A phenylalanine sits at the end of a helix near the target's C-terminus, offering an aromatic ring amid leucines and charged side chains. The target is a DUF3343 domain-containing protein from Veillonella, possibly just one domain of it, and the binder is a 119-residue nanobody.

Target sequence: MDTLIMFTSYYFATKAETLFKEKGLVMKLIPTPPQLHHACGLCILLKRVDLGRALGYMRDNGISHSGVYSYGGSAKDCVKLSADELFGESLRG

Starting nanobody: QLQLQESGPGLVKPSETLSLTCTVSGGSLTGILYSWGWIRQPPGKGLEWIGHIYYGGYTKYEPSLENRVTISVDTSKNQFSLKLSSVTAADTAVYYCARENVLTRRLHRGQGTLVTVSS

Here is the predicted structure of the unmutated complex.
């Protein structure tokens, strides 16, 4: 698992966890890495290939997120995913 | 400018497999937050959703079609495809490929291609 979904509140983090379990997504609810600038102390760790489906489920169920990051196993390995990664680089010309 | 173009045979015999390809230009199939799908419009009827494929290959299909439909991606050609098996006259429609933004639900649709199921 190499992707973090960040949340604005514990409410959304736990609601998302319940939803993802219901949908059969493999994920973990974990403590937010301390170097990330969020008040919410919980985030969801999942596979990158599941990110689009997961965010789609959240949107359909009114669950907001505050950002998505790559995760390398420590707070120093967390990098916010770029617009190019999220939407594909296609028109840089 | 993103463009989606459907291609494939316009005539398919009953019981055979309808096979269409969508060629994507001005955009890439590698975007994590896009899904890619097919919709159709039978003559004189409204639009019907067929299914979508997400980044990483997860598919979701219309339940009534689920056992007959396959959507797949070929990233090397920047194409995705539809196969619909065991067709009948009820599958005659204009078929559209589409991209959906997973966050906003915004849909970009191709021009459509008519597929007729007939002997």
């Amino acid at each position: 698992m190499d992707t973090l979904i960040m949340f604005t509140s514990y409410y959304f983090a736990t609601k998302a966890e319940t939803l993802f379990k219901e949908k059969g997504l493999v994920m973990k609810l974990i403590p937010t890495p301390p170097q990330l600038h969020h008040a919410c102390g919980l985030c969801i760790l999942l596979k990158r290939v599941d990110l689009g489906r997961a965010l789609g489920y959240m949107r359909d169920n009114g669950i907001s997120h505050s950002g998505v990051y790559s995760y390398g196993g420590s707070a120093k390995d967390c990098v916010k995913l770029s617009a190019d990664e999220l939407f594909g680089e296609s028109l840089r010309g | 400018q993103l463009q989606l173009q459907e291609s494939g045979p316009g005539l398919v015999k009953p019981s055979e497999t309808l096979s269409l390809t969508c060629t994507v230009s001005g955009g890439s199939l590698t975007g994590i937050l896009y899904s890619w799908g097919w919709i159709r419009q039978p003559p004189g009827k409204g639009l019907e959703w067929i299914g979508h494929i997400y980044y990483g290959g997860y598919t979701k299909y219309e339940p009534s079609l689920e056992n007959r439909v396959t959507i797949s991606v070929d990233t090397s050609k920047n194409q995705f495809s539809l196969k619909l098996s065991s067709v009948t006259a009820a599958d005659t429609a204009v078929y559209y490929c589409a991209r959906e933004n997973v966050l906003t639900r915004r849909l970009h649709r191709g021009q459509g291609t008519l597929v007729t199921v007939s002997s």

Every structure and every effect on binding described here is computed by a predictive model, not measured. Residues are numbered sequentially along each chain, not by an antibody scheme. Each candidate makes one or more swaps in the parent, the best design so far.

The first candidate carries Y55D in CDR2, where the tyrosine rests against the target's R48 and V49. The swap is predicted to be strongly deleterious, and the model finds no reliable placement for the nanobody. Aspartate might seem a natural partner for arginine, but a short, charged side chain probably fits poorly beside the nonpolar V49.

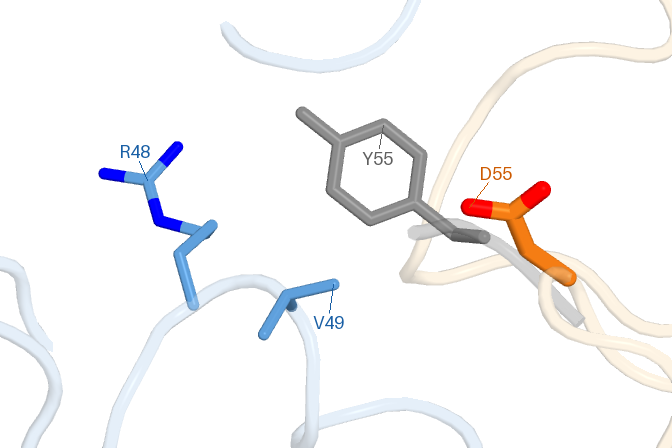
Y55D, with the old side chain in gray, the new one in orange, and target residues R48 and V49 in blue. Only one of the repeated predictions is pictured each time, with dashes for its possible hydrogen bonds; only those that persist from model to model count as bonds in the text.

In CDR1, Y34L replaces a tyrosine that lies against the target's phenylalanine, F87. This candidate is superior by the score and becomes the parent. Leucine keeps the F87 contact, while binder S28 gains a backbone hydrogen bond with target G88 and binder L33 reaches target L51. The swap may let the whole loop settle more snugly.

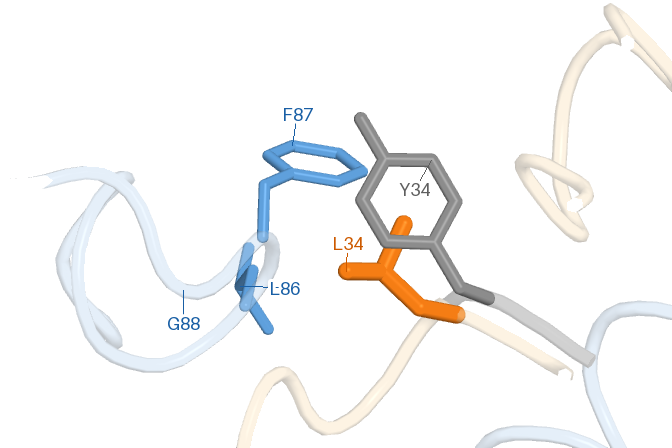
Y34L with target residues L86, F87 and G88.

G31R puts arginine in place of a CDR1 glycine that only grazes the target from E85 to G88. It is computed to be highly unfavorable. No dependable complex emerges, perhaps because the loop needs glycine's small size or backbone freedom here.

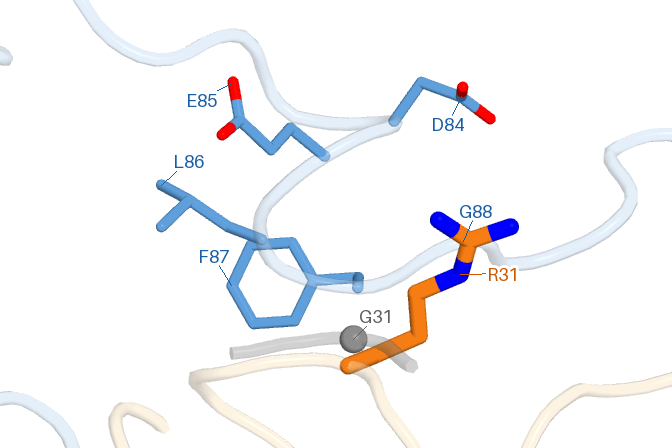
G31R beside the target stretch from D84 to G88.

Next, L34P alters the leucine in contact with target F87. The candidate is far inferior by the score, and its binding mode is uncertain. Proline is nonpolar too, but it restricts the backbone and lacks an amide hydrogen, so it may distort CDR1.

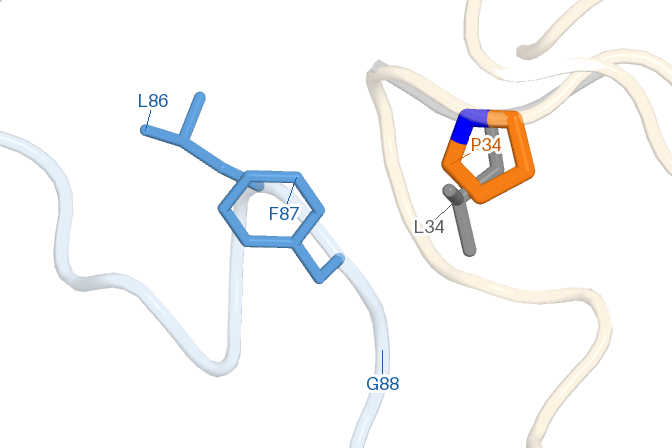
L34P with target residues L86, F87 and G88.

In CDR3, L103Y enlarges a leucine that touches the target's L55 and F87. The prediction is strongly deleterious. Tyrosine keeps L55, meets target H65 and R59, and hydrogen-bonds to R59 through its backbone. However, it leaves F87, and binder Y54 loses target G52 and R53. The larger ring seems to win its contacts at the expense of more useful ones.

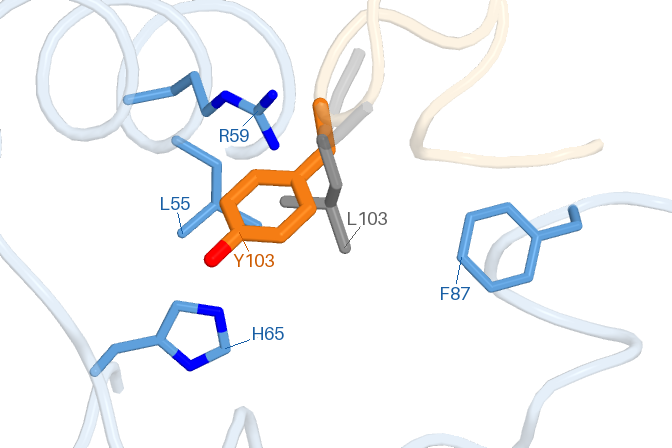
L103Y among target residues L55, R59, H65 and F87.

T30N changes a CDR1 threonine that just brushes target E85. The swap is predicted to be neutral, so the parent stays. Asparagine makes the same faint contact, suggesting that neither side chain contributes much.

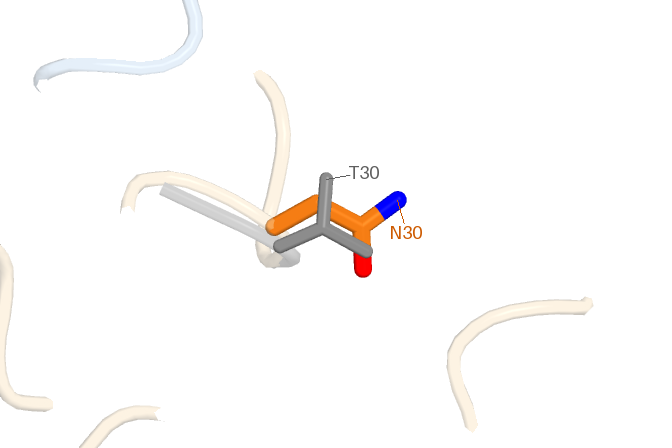
T30N, with no target residue near enough to draw.

I32Y/L34W/Y55V changes three positions together. In the parent, I32 contacts the target's R48, L51, E85 and L86, with backbone hydrogen bonds to E85 and L86. Binder L34 touches target F87, and binder Y55 lies on target R48 and V49. The combination is computed to be favorable, and all three swaps are carried forward.

The new Y32 covers R48 and V49 and keeps the backbone bond to L86, while V55 only skims V49. W34 hydrogen-bonds to the backbone of F87 and spreads across target F87, E89 and L91, although binder S28 loses target G88. Plausibly, Y32 takes over the former job of Y55 while tryptophan supplies a broader surface, but no swap can be credited alone.

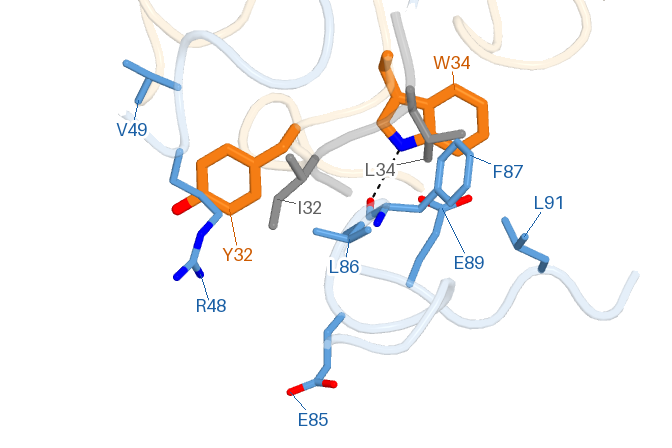
I32Y/L34W with target residues R48, V49, E85, L86, F87, E89 and L91.

T30N returns in this new parent, where the threonine has no consistent contact with the target. The score is essentially unchanged, and the swap is not kept. Asparagine finds no partner either, as expected for a position outside the interface.

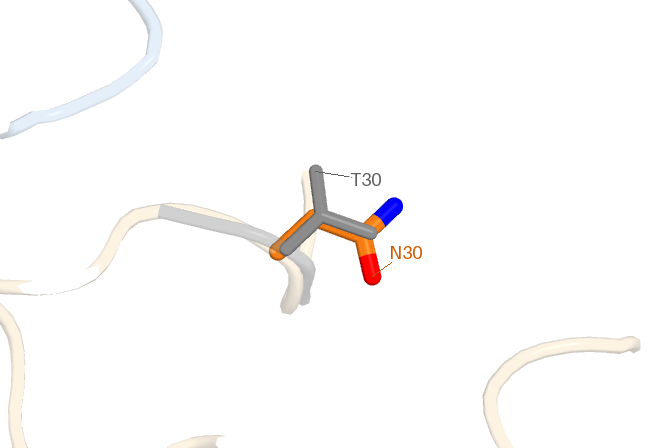
T30N in the new parent, with no target residue close enough to show.

L33I changes a CDR1 leucine that nestles among the target's L51, L55, L86 and F87 and shares a backbone hydrogen bond with L86. By the score, the result is far inferior. Isoleucine keeps the bond and still touches L86 and F87, but misses L51 and L55. Elsewhere, binder Y32 trades target V49 for E85 and binder V102 gains target G56, while target E89 loses both its contact with binder W34 and a salt bridge with binder R99. Branching closer to the backbone probably keeps isoleucine from filling the same hydrophobic space, even though the two residues are isomers.

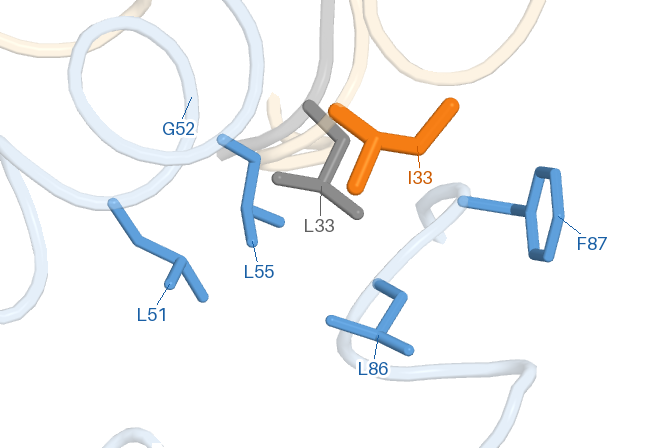
L33I among target residues L51, G52, L55, L86 and F87.

V102Q replaces a CDR3 valine that sits against target G52 and L55. Its predicted effect is neutral, and valine stays. Glutamine retains only G52, and binder W34 loses target L91. Meanwhile, binder R105 gains target G56 and no longer holds its charge close to target R59. These small gains and losses may cancel.

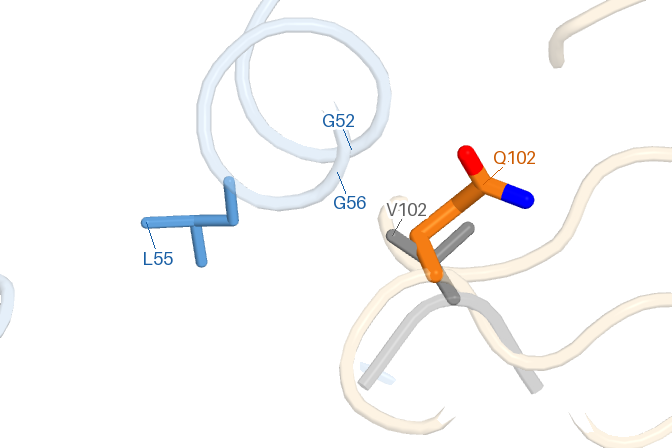
V102Q with target residues G52, L55 and G56.

L33M/G56R/N101M involves all three binding loops. L33 occupies the target's cluster of L51, L55, L86 and F87, the binder's G56 lightly touches target V49, and N101 leans on target F87. Together the swaps are computed to be very unfavorable, and the model cannot dock the candidate convincingly. Losing L33 is a reasonable suspect given L33I, but either of the other swaps could be responsible.

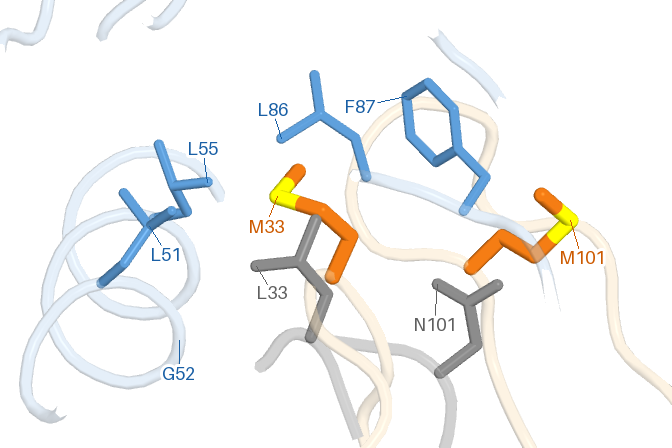
L33M/N101M with target residues L51, G52, L55, L86 and F87.

L107R changes a CDR3 leucine that makes no lasting contact with the target. It is predicted to be beneficial, and this candidate becomes the parent. Arginine makes no lasting contact either, so the contacts do not explain the gain.

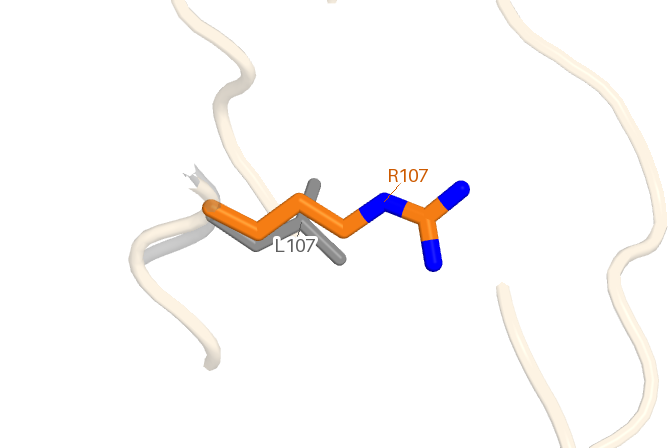
L107R, with no target residue within drawing distance.

Y32F/W34Y/R99K keeps each residue within its chemical family. The parent's Y32 lies on target R48 and V49, its W34 spans target F87, E89 and L91, and its R99 pairs with E89. The candidate proves far inferior by the score. F32 preserves the tyrosine's contacts and adds a backbone bond with target G52, but Y34 touches only F87, without the hydrogen bond, and K99 forms no salt bridge. CDR3 also gives up contacts with target F87 and R59. The shorter reach at positions 34 and 99 is a likely cause, though the effects cannot be separated.

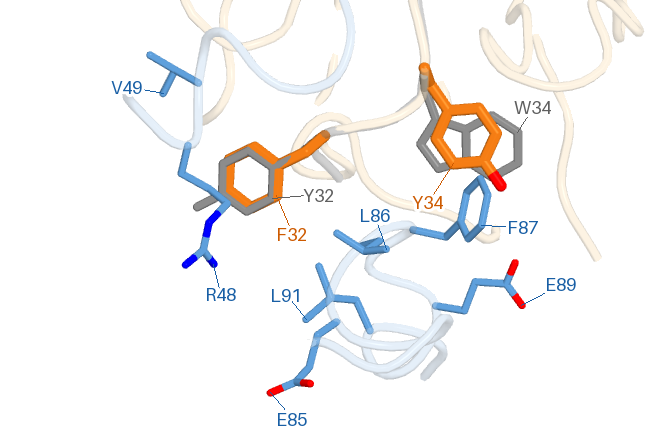
Y32F/W34Y with target residues R48, V49, E85, L86, F87, E89 and L91.

N101D turns the CDR3 amide resting on target F87 into a carboxylate. The model predicts a strongly deleterious effect. Aspartate still touches F87, but the nanobody shifts: its Y32 loses target V49, its L33 loses target L51, and its T104 loses a backbone hydrogen bond to target R59. Since the side chain's shape hardly changes, the likely problem is a negative charge beside a hydrophobic ring.

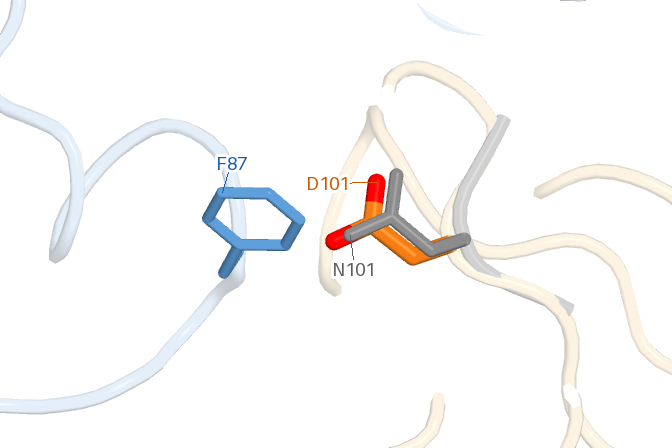
N101D beside target F87, with the old binder laid onto the new pose.

In G27D/G31A/L103Y, the two glycines make only glancing contact, G27 with target E89 and G31 with target L86, F87 and G88. L103 touches target L55 and F87, and its backbone bonds to target R59. This set is computed to be highly unfavorable, with no trustworthy bound arrangement. L103Y was already deleterious alone in an earlier parent and may be enough to explain this, though losing either glycine could add to the cost.

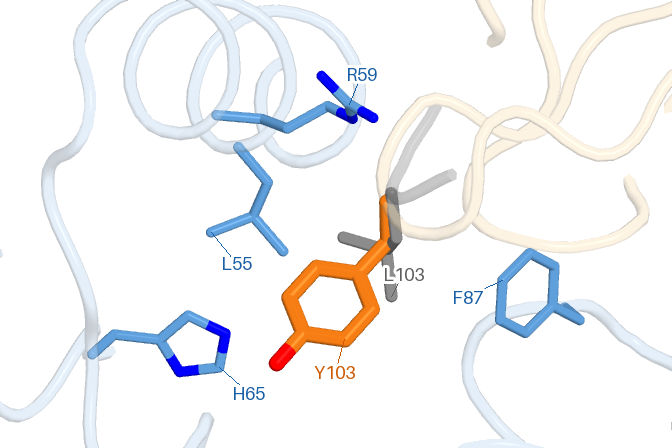
L103Y with target residues L55, R59, H65 and F87, the variant laid onto the earlier design's pose.

G27R/W34L/Y58R alters the glycine that skims target E89, the tryptophan over target F87, E89 and L91, and a CDR2 tyrosine lying against target R53. The score places it far below the parent. R27 hydrogen-bonds to target S90, and its neighbors add backbone bonds with target E89 and L91. R58 forms a salt bridge with target D50 but remains against the similarly charged R53. L34 reaches only F87, binder R99 loses its salt bridge, and binder Y32 and V102 lose target V49 and G52, respectively. The new polar contacts apparently cannot offset these losses and the possible repulsion.

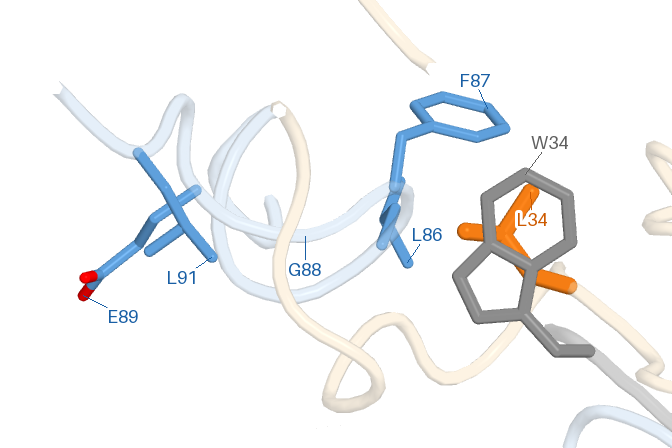
W34L with target residues L86, F87, G88, E89 and L91.

L33F/G56E/T104Y replaces the leucine in the target's hydrophobic cluster, the binder glycine near target V49, and the threonine whose backbone bonds to target R59. The combination is predicted to be severely deleterious and yields no credible complex. Phenylalanine may be too bulky for the leucine's space, but the other swaps were never tested alone.

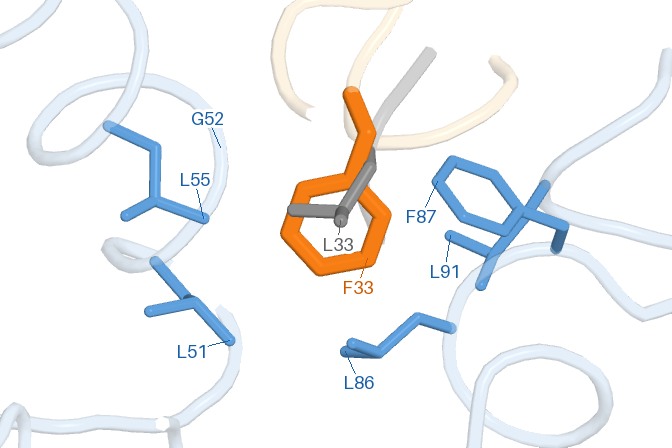
L33F among target residues L51, G52, L55, L86, F87 and L91.

The best design overall carries I32Y/Y34W/Y55V/L107R relative to the starting nanobody. It is far superior to the start by the score, and its interface is predicted with confidence.

Final nanobody: QLQLQESGPGLVKPSETLSLTCTVSGGSLTGYLWSWGWIRQPPGKGLEWIGHIYVGGYTKYEPSLENRVTISVDTSKNQFSLKLSSVTAADTAVYYCARENVLTRRRHRGQGTLVTVSS

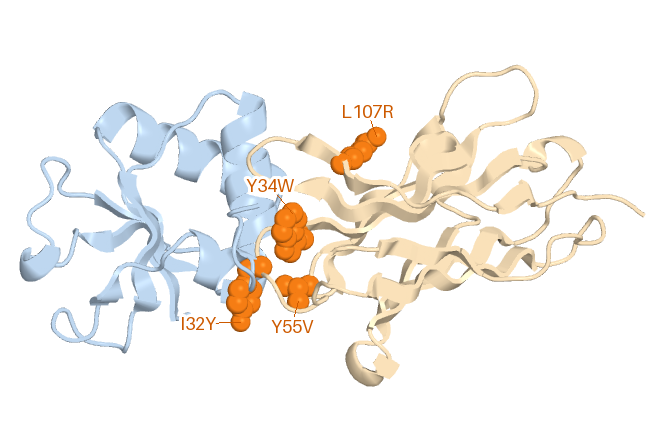
The final complex, with the target in pale blue, the binder in pale orange, and side chains that differ from the start as orange spheres.

For this target, the predictions favor a binder that surrounds F87 and the nearby leucines with well-fitted, uncharged side chains. In CDR1, that means leucine at 33 and backbone hydrogen bonds from positions 32 and 33 to target L86. Tyrosine at 32 over target R48 and V49, tryptophan at 34 across target F87, E89 and L91, and valine at 55 are favored as a set. In CDR3, the preferred residues beside F87 are asparagine at 101 and leucine at 103.

Around this core, the best model rests binder Y54 and Y58 on target R53, pairs binder R99 and R105 with target E89 and D60, respectively, and offers CDR3 backbone to target R59. Binder positions 30 and 102 tolerate the polar swaps tried, and arginine at 107 is favored for no evident structural reason. The predictions argue against aspartate at 55 or 101, arginine at 31, proline at 34, tyrosine at 103, and even so modest a change as isoleucine at 33. They also discourage adding polar contacts at the edge when the price is packing at the center.